# Mutating a nanobody against an NHR domain-containing protein

A loop tryptophan, flanked in sequence by an asparagine and a histidine, is the most distinctive residue of the site examined here, on an NHR domain-containing protein from Eupercaria. All structures and effects on binding below came from computational prediction, not from experiment.

Target sequence: HSCGRSCLGPLTFHCQVLGDKVSLSHGCRLATRMESTFKNGLVFSSRPVSLKEKIHLKVVRSAPNWHGALRVGFTSVHPAGRSLPLAPMAIPDLSEKPNHWAAAVHESYCTAGSELKFWVSSGGKMLLRVNYKDLEILQGVDVSKPLWAMIDIYGQTSSIFL

Starting nanobody (VHH): QVQLVESGGGSVQAGGSLRLSCAASGRTFKIKGMAWFRQAPGKERENVAVIFFSDGKTYYAESVKGRFTISRDNAKNTVYLQMNSLKPEDTAVYYCAASAIPDFPGPAADPFKYWGQGTQVTVSS

A model of the two together, with the target as the first chain:
């Protein structure tokens, strides 16, 4: 394993294209949504992700006054091309549009301290690893174009770490 | 994409019953939950009842609990509101609403994107 000039370390969130209520810290690896709202928590990976590349998330903080939890997915729309403010929610505001794929993660998997991984297969299936199990959570992701990870820090989920 | 049509409204004496229906058409596979709201003249619209499609759980406003029942006919894409023991205070325009959000954020939030045109319910004393 070699790590040349382009070795950027761990995957990070895109530092500029953020949901209206999100702040970043720890070198764009920690994303926090204001707990006074359940929405406006959209974030993206800073670069395209590879097929089968597992995107590892740790749930750092949870706001139990809300219901529901983070959404995970992918988009082939480059984050830098998006207008601010971003859509309030990945589901349904983006998931109904072409080139966006998103699924909800059940809140029982998203308590503070929980770790999960998601990725897309070469066949366009979105997979979630949680509690030592792999679950297919969506199909039909268009894998013919570069994909960015798309995460919505929604509901009970208030802070996540890449 | 989703069309909602209410029916079953009308006039009734206090203590009476009415059954409202809300038929959904179009891209109904997107619907993850439905609700009834009402708005009396000069008042803000308020949530009356919610049903979550994933598990069938229901929510009711305190003012209607025990008197109203929300239910679903999945085969007909139709949701009902059975209103019993009606009071003059229940007089309002009743609206059907639907959400594509698979888990609602809470009662204080408005997750509903799709709305019907409303049906009048009038309860005389």

Residues were numbered sequentially along each chain, not by an antibody convention. Every mutation was made in the nanobody, and each trial was compared with the reference, the best design up to that point. The starting nanobody, which could not be confidently placed on the target, was the first reference.

## Trial 1

Lys57Arg in CDR2 was combined with Ala100Arg and Ala108Ile in CDR3, and the modelled interface improved. The nanobody now took up a defined position. Its Arg100 lay against target Pro92 and formed a salt bridge with Glu96, both helical residues. Arg57 only grazed target Glu107, and Ile108 lightly brushed Phe38 and Trp66.

Arginine offers a long aliphatic stem and a positive tip, which suits a proline next to an acid in a way alanine cannot. Arg100 was therefore a plausible contributor, although no mutation was tested alone. All three were carried forward in the new reference.

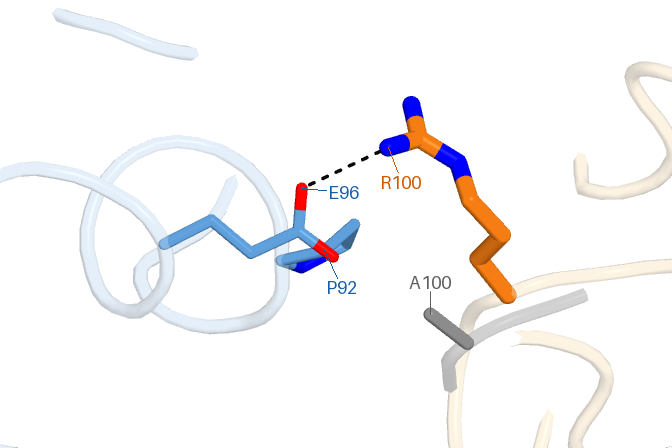
Ala100Arg is shown with target Pro92 and Glu96, with the old side chain in gray, the new one in orange and target residues in blue. The close-ups each come from a single predicted structure, whose polar contacts are dashed; only those that persist from model to model count as bonds in the text.

## Trial 2

With Arg57Lys, Asp103Trp and Pro105Leu, the modelled interface deteriorated sharply. In the reference, beyond the light touch of Arg57 on target Glu107, Asp103 made a backbone hydrogen bond to target Tyr154. Pro105 rested on target Phe38 and Trp66 and shared a main-chain hydrogen bond with His67. The variant had no reliable binding geometry, so its contacts could not be read, and it was discarded.

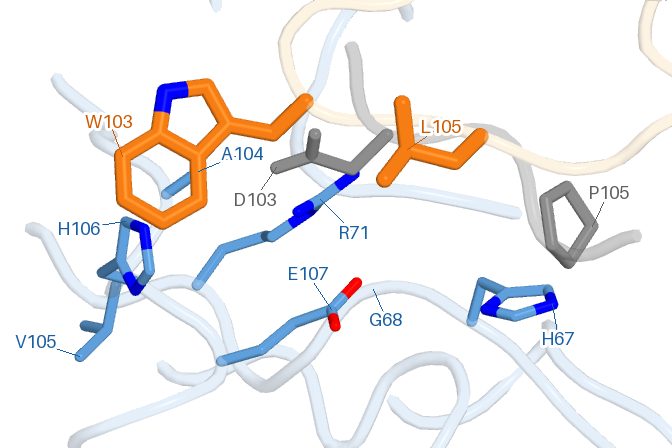
Asp103Trp and Pro105Leu are overlaid on the reference pose near target His67, Arg71 and Glu107.

## Trial 3

Asp103Tyr alone caused a large deterioration of the modelled interface. The aspartate's link to target Tyr154 ran through the backbone, which tyrosine could in principle also supply, yet no dependable pose emerged. That contact did not explain the result, and the side chain may have mattered for the shape of CDR3.

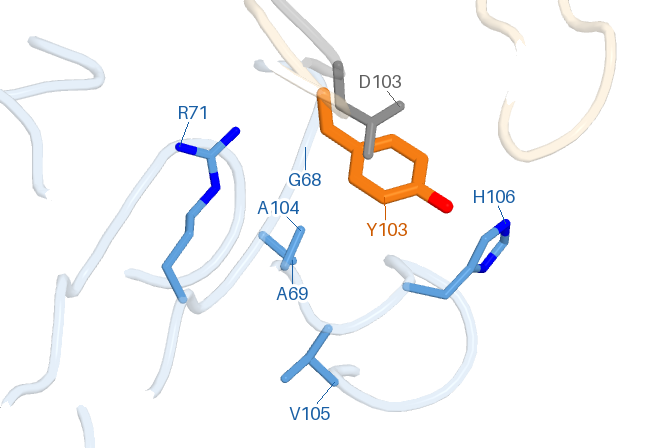
Asp103Tyr is shown beside target Gly68, Arg71, Ala104 and His106.

## Trial 4

The single mutation Pro105Arg left the modelled interface far worse. Proline had laid its ring against target Phe38 and Trp66, whereas the arginine variant could not be placed with confidence. Proline also restricts the backbone, so it may have both filled this aromatic patch and held the chain ready to bond with target His67.

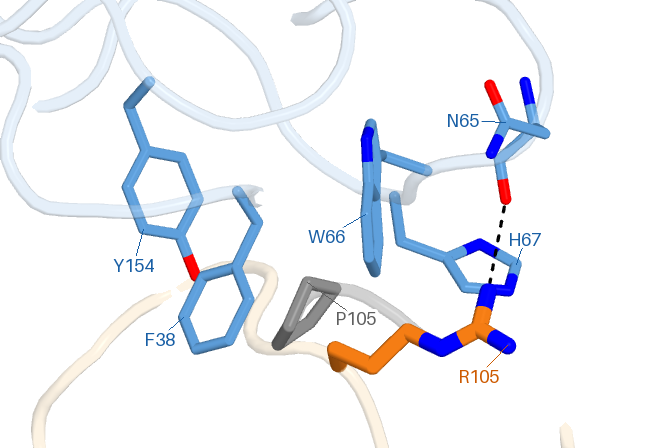
Pro105Arg is shown with target Phe38, Trp66, His67 and Tyr154.

## Trial 5

When Tyr59Leu, Ile101Arg and Asp103Gly were introduced together, the modelled interface deteriorated greatly. Tyr59 of CDR2 had leaned on target His67, and Ile101 on Met89 and Tyr154. The variant lacked a credible pose. Loss of an aromatic ring, a charge at a hydrophobic contact and a more flexible loop at position 103 were all possible causes.

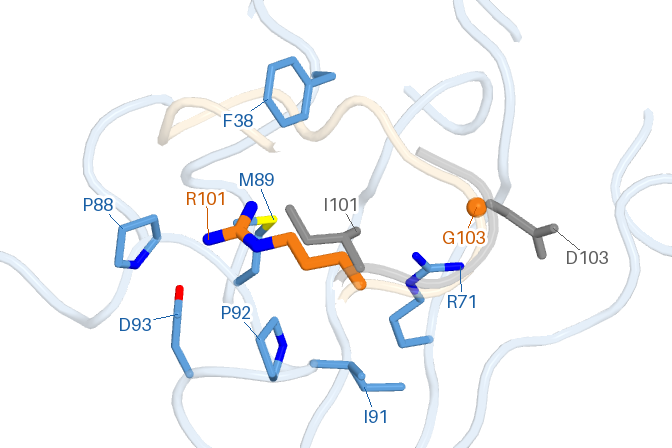
Asp103Gly and Ile101Arg are superposed on the reference pose near target Arg71, Met89 and Ile91.

## Trial 6

Phe29Ser, Phe104Gly and Ile108Leu produced a severe deterioration in the modelled interface, leaving the nanobody's position uncertain. Phe29 of CDR1 had made no persistent target contact. Phe104 had only skimmed target His67 and Tyr154, as Ile108 had Phe38 and Trp66. Such light contacts hardly accounted for the loss, and the phenylalanines may instead have supported the nanobody's own loops.

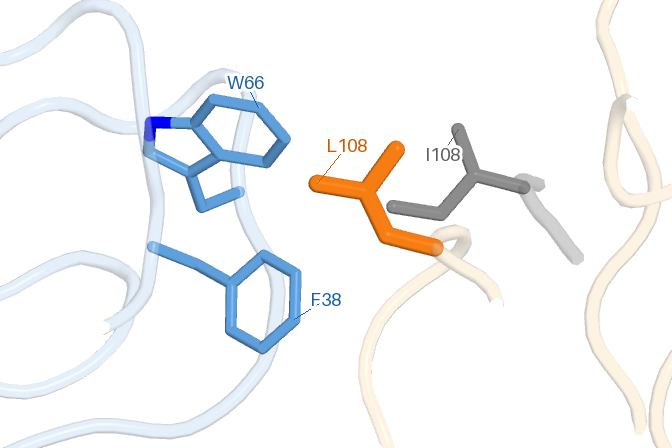
Ile108Leu is shown next to target Phe38 and Trp66.

## Trial 7

A variant carrying Lys30His, Phe104Leu and Ile108Trp gave a much poorer modelled interface. Lys30 of CDR1 had been in marginal contact with target Glu96, and the other two residues were similarly peripheral. Positions 104 and 108 stayed hydrophobic, but no convincing complex formed. The old contacts pointed to no clear cause.

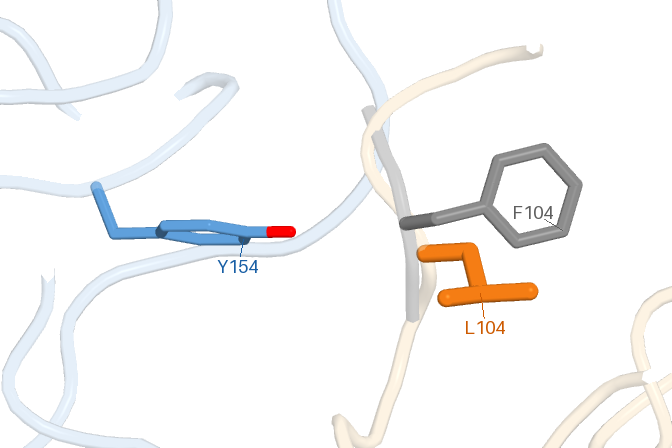
Phe104Leu is shown beside target Tyr154.

## Trial 8

After Arg100Asn, Asp103Glu and Pro105Arg, the modelled interface deteriorated markedly and the pose became unreliable. Neutral, short asparagine could not reproduce the salt bridge from Arg100 to target Glu96, while glutamate kept the charge at position 103 but lengthened the side chain. Because Pro105Arg had been very damaging alone, neither of the other mutations could be judged.

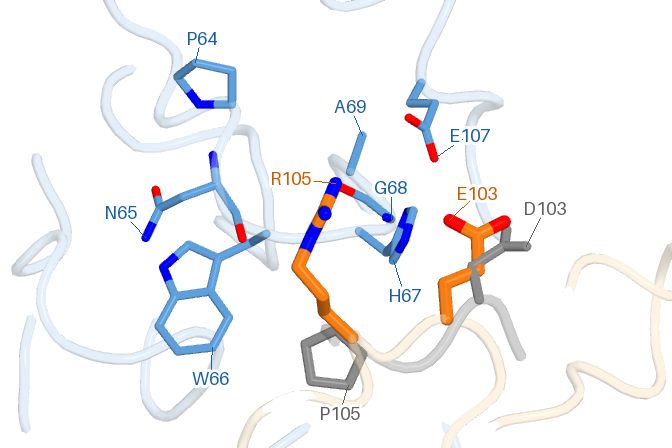
Asp103Glu and Pro105Arg are shown with target Trp66, His67, Gly68 and Glu107.

## Trial 9

Tyr59Met, Pro102Arg and Pro105Arg worsened the modelled interface substantially. In the reference, Pro102 sat against target Ile91 and made a backbone hydrogen bond to Arg71, a strand residue, while Tyr59 and Pro105 both met His67. None of these contacts could be established in the variant. An arginine near target Arg71 might be repelled, but Pro105Arg again sufficed as an explanation.

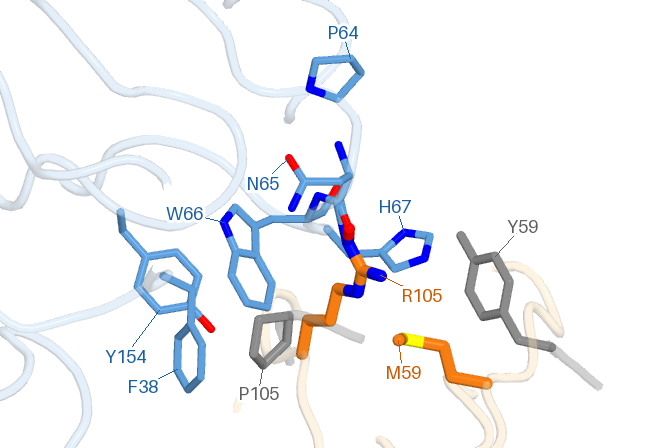
Pro105Arg and Tyr59Met are shown with target Phe38, Trp66 and His67.

## Trial 10

Combining Phe104Thr, Ile108Pro and Asp110Asn led to a steep deterioration of the modelled interface, with no trustworthy placement. Asp110 had formed a salt bridge with target Lys39, which asparagine cannot do. The other mutations replaced residues that touched the target only lightly, and the new proline may have altered the path of CDR3. Their separate effects were unresolved.

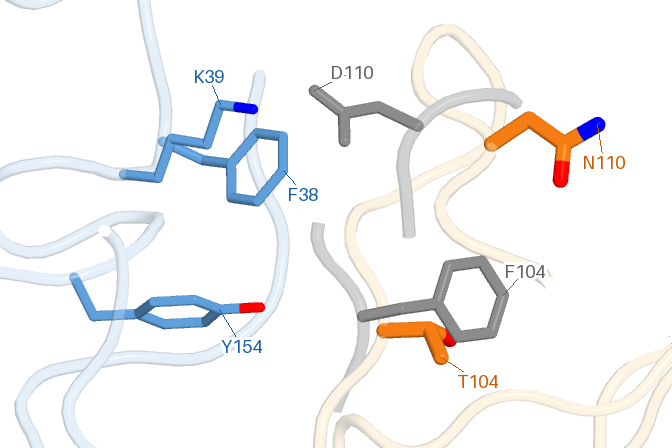
Phe104Thr and Asp110Asn are shown with target Phe38, Lys39 and Tyr154.

## Trial 11

Arg57Gly, Asp103Asn and Pro105Gln together made the modelled interface far worse, and the nanobody found no definite position. Glycine removed the side chain that had approached target Glu107, and glutamine put a flexible polar group where proline had met Phe38 and Trp66. Asparagine preserved the size of Asp103 without its charge, but in this company it was no clean test of that charge.

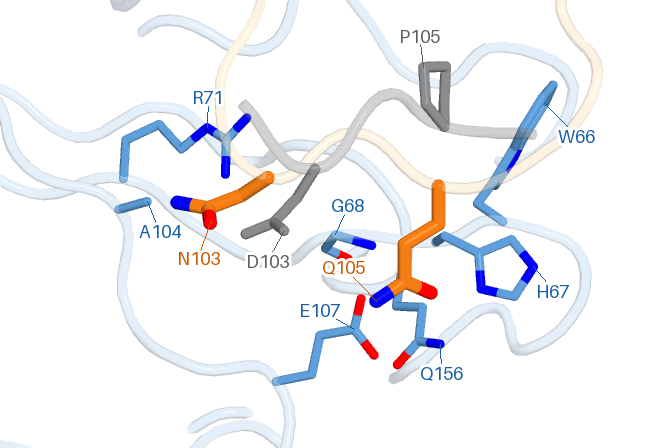
Pro105Gln and Asp103Asn are laid onto the reference pose near target Trp66, His67, Arg71 and Glu107.

## Trial 12

With Asp103Ser as the only mutation, the modelled interface deteriorated heavily. The pose containing the backbone bond to target Tyr154 was no longer supported. Since small serine failed as large tyrosine had, bulk alone was an unlikely explanation. Aspartate's particular shape and charge may have organized the loop.

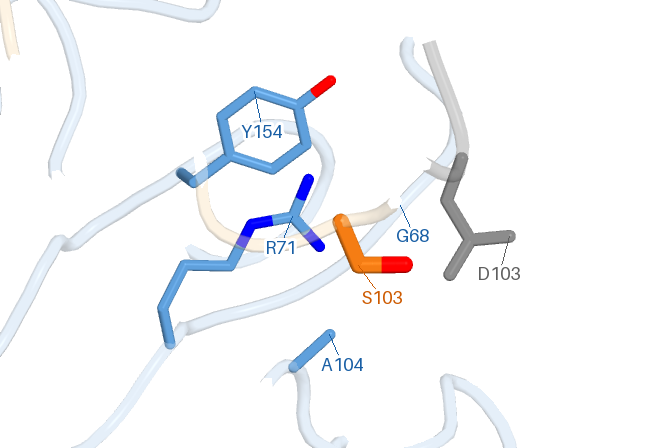
Asp103Ser is overlaid on the reference pose with target Gly68, Arg71, Ala104 and Tyr154.

## Trial 13

Pro105Gly, tested by itself, brought a large deterioration of the modelled interface and no secure pose. Glycine retains the main-chain atoms needed to bond with target His67, but offers no ring to Phe38 and Trp66 and loosens the backbone. Together with the arginine, leucine and glutamine variants, this suggested a need for proline's compact rigidity.

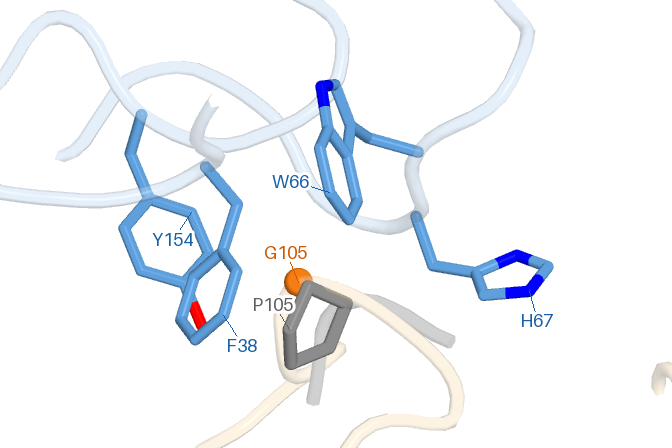
Pro105Gly is shown with target Phe38, Trp66, His67 and Tyr154.

## Trial 14

Pro111Leu in CDR3 improved the modelled interface greatly. The proline had made no lasting target contact, whereas leucine packed against target Phe38. Its longer, branched side chain probably extended the hydrophobic cover of an aromatic ring already met by Pro105, and removing proline may also have relaxed the loop.

The salt bridge between nanobody Asp110 and target Lys39 disappeared, so that pairing was evidently dispensable in this design. Leu111 was carried forward, and the variant became the reference.

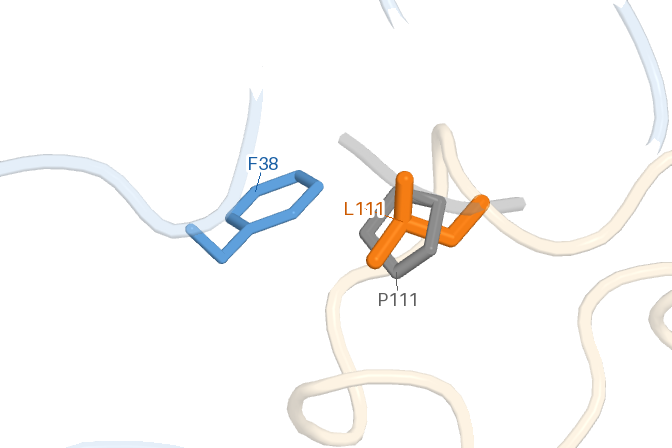
Pro111Leu is shown beside target Phe38.

## Trial 15

On introducing Phe52Tyr, Tyr59Phe and Asp103Trp, the modelled interface deteriorated drastically. Phe52 and Tyr59 of CDR2 had both pressed against target His67. Asp103 had kept its backbone bond to Tyr154 while lying near the like charge of target Glu107. Tryptophan removed that potential repulsion, yet the variant could not be confidently positioned. Earlier trials made position 103 the likeliest cause, although the two aromatic exchanges were not tested separately.

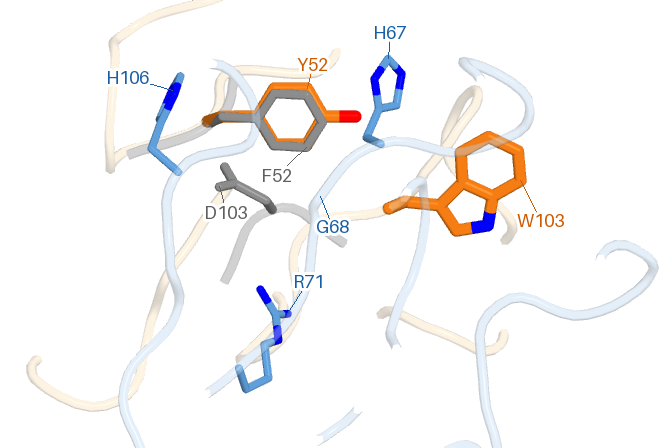
Asp103Trp and Phe52Tyr are superposed on the reference pose near target His67, Arg71 and His106.

## The resulting design

The best design came from trial 14 and carried Lys57Arg, Ala100Arg, Ala108Ile and Pro111Leu. Its modelled interface was confidently predicted and far better than that of the starting nanobody.

Final sequence: QVQLVESGGGSVQAGGSLRLSCAASGRTFKIKGMAWFRQAPGKERENVAVIFFSDGRTYYAESVKGRFTISRDNAKNTVYLQMNSLKPEDTAVYYCAASRIPDFPGPIADLFKYWGQGTQVTVSS

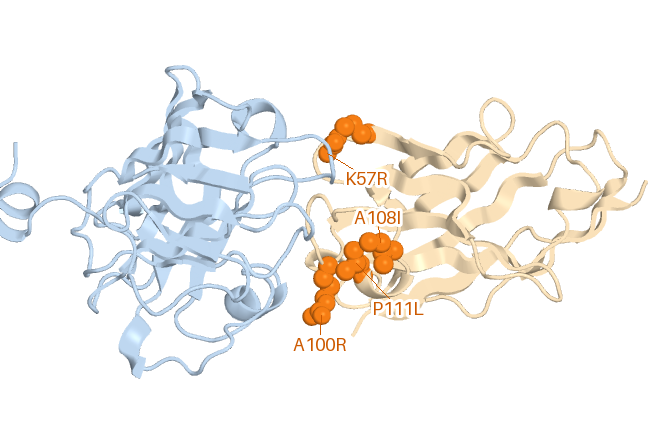
The whole final complex is shown with the target in pale blue, the nanobody in pale orange and the side chains that differ from the start as orange spheres.

## What the target wants from a binder

The predictions favored a CDR3 combining hydrophobic packing with backbone hydrogen bonds. The clearest evidence supported Pro105 against target Phe38 and Trp66, an aliphatic Leu111 on Phe38, and Asp103 with its backbone bond to Tyr154. Less directly tested were hydrophobic Ile101 on target Met89 and Tyr154, and compact Pro102 on Ile91 and Ala104, with a backbone bond to Arg71.

Around this core, the final model paired nanobody Arg100 with target Glu96 and Arg57 with Glu107 in salt bridges. Aromatic Phe52 and Tyr59 met target His67, and Asp55 hydrogen-bonded to His106. None of these positions was tested alone.

Above all, the predictions argued against replacing Pro105 or Asp103, even though the aspartate sat near a target acid. They also advised caution with Phe104, since every combination that changed it fared far worse despite its scant contact with the target.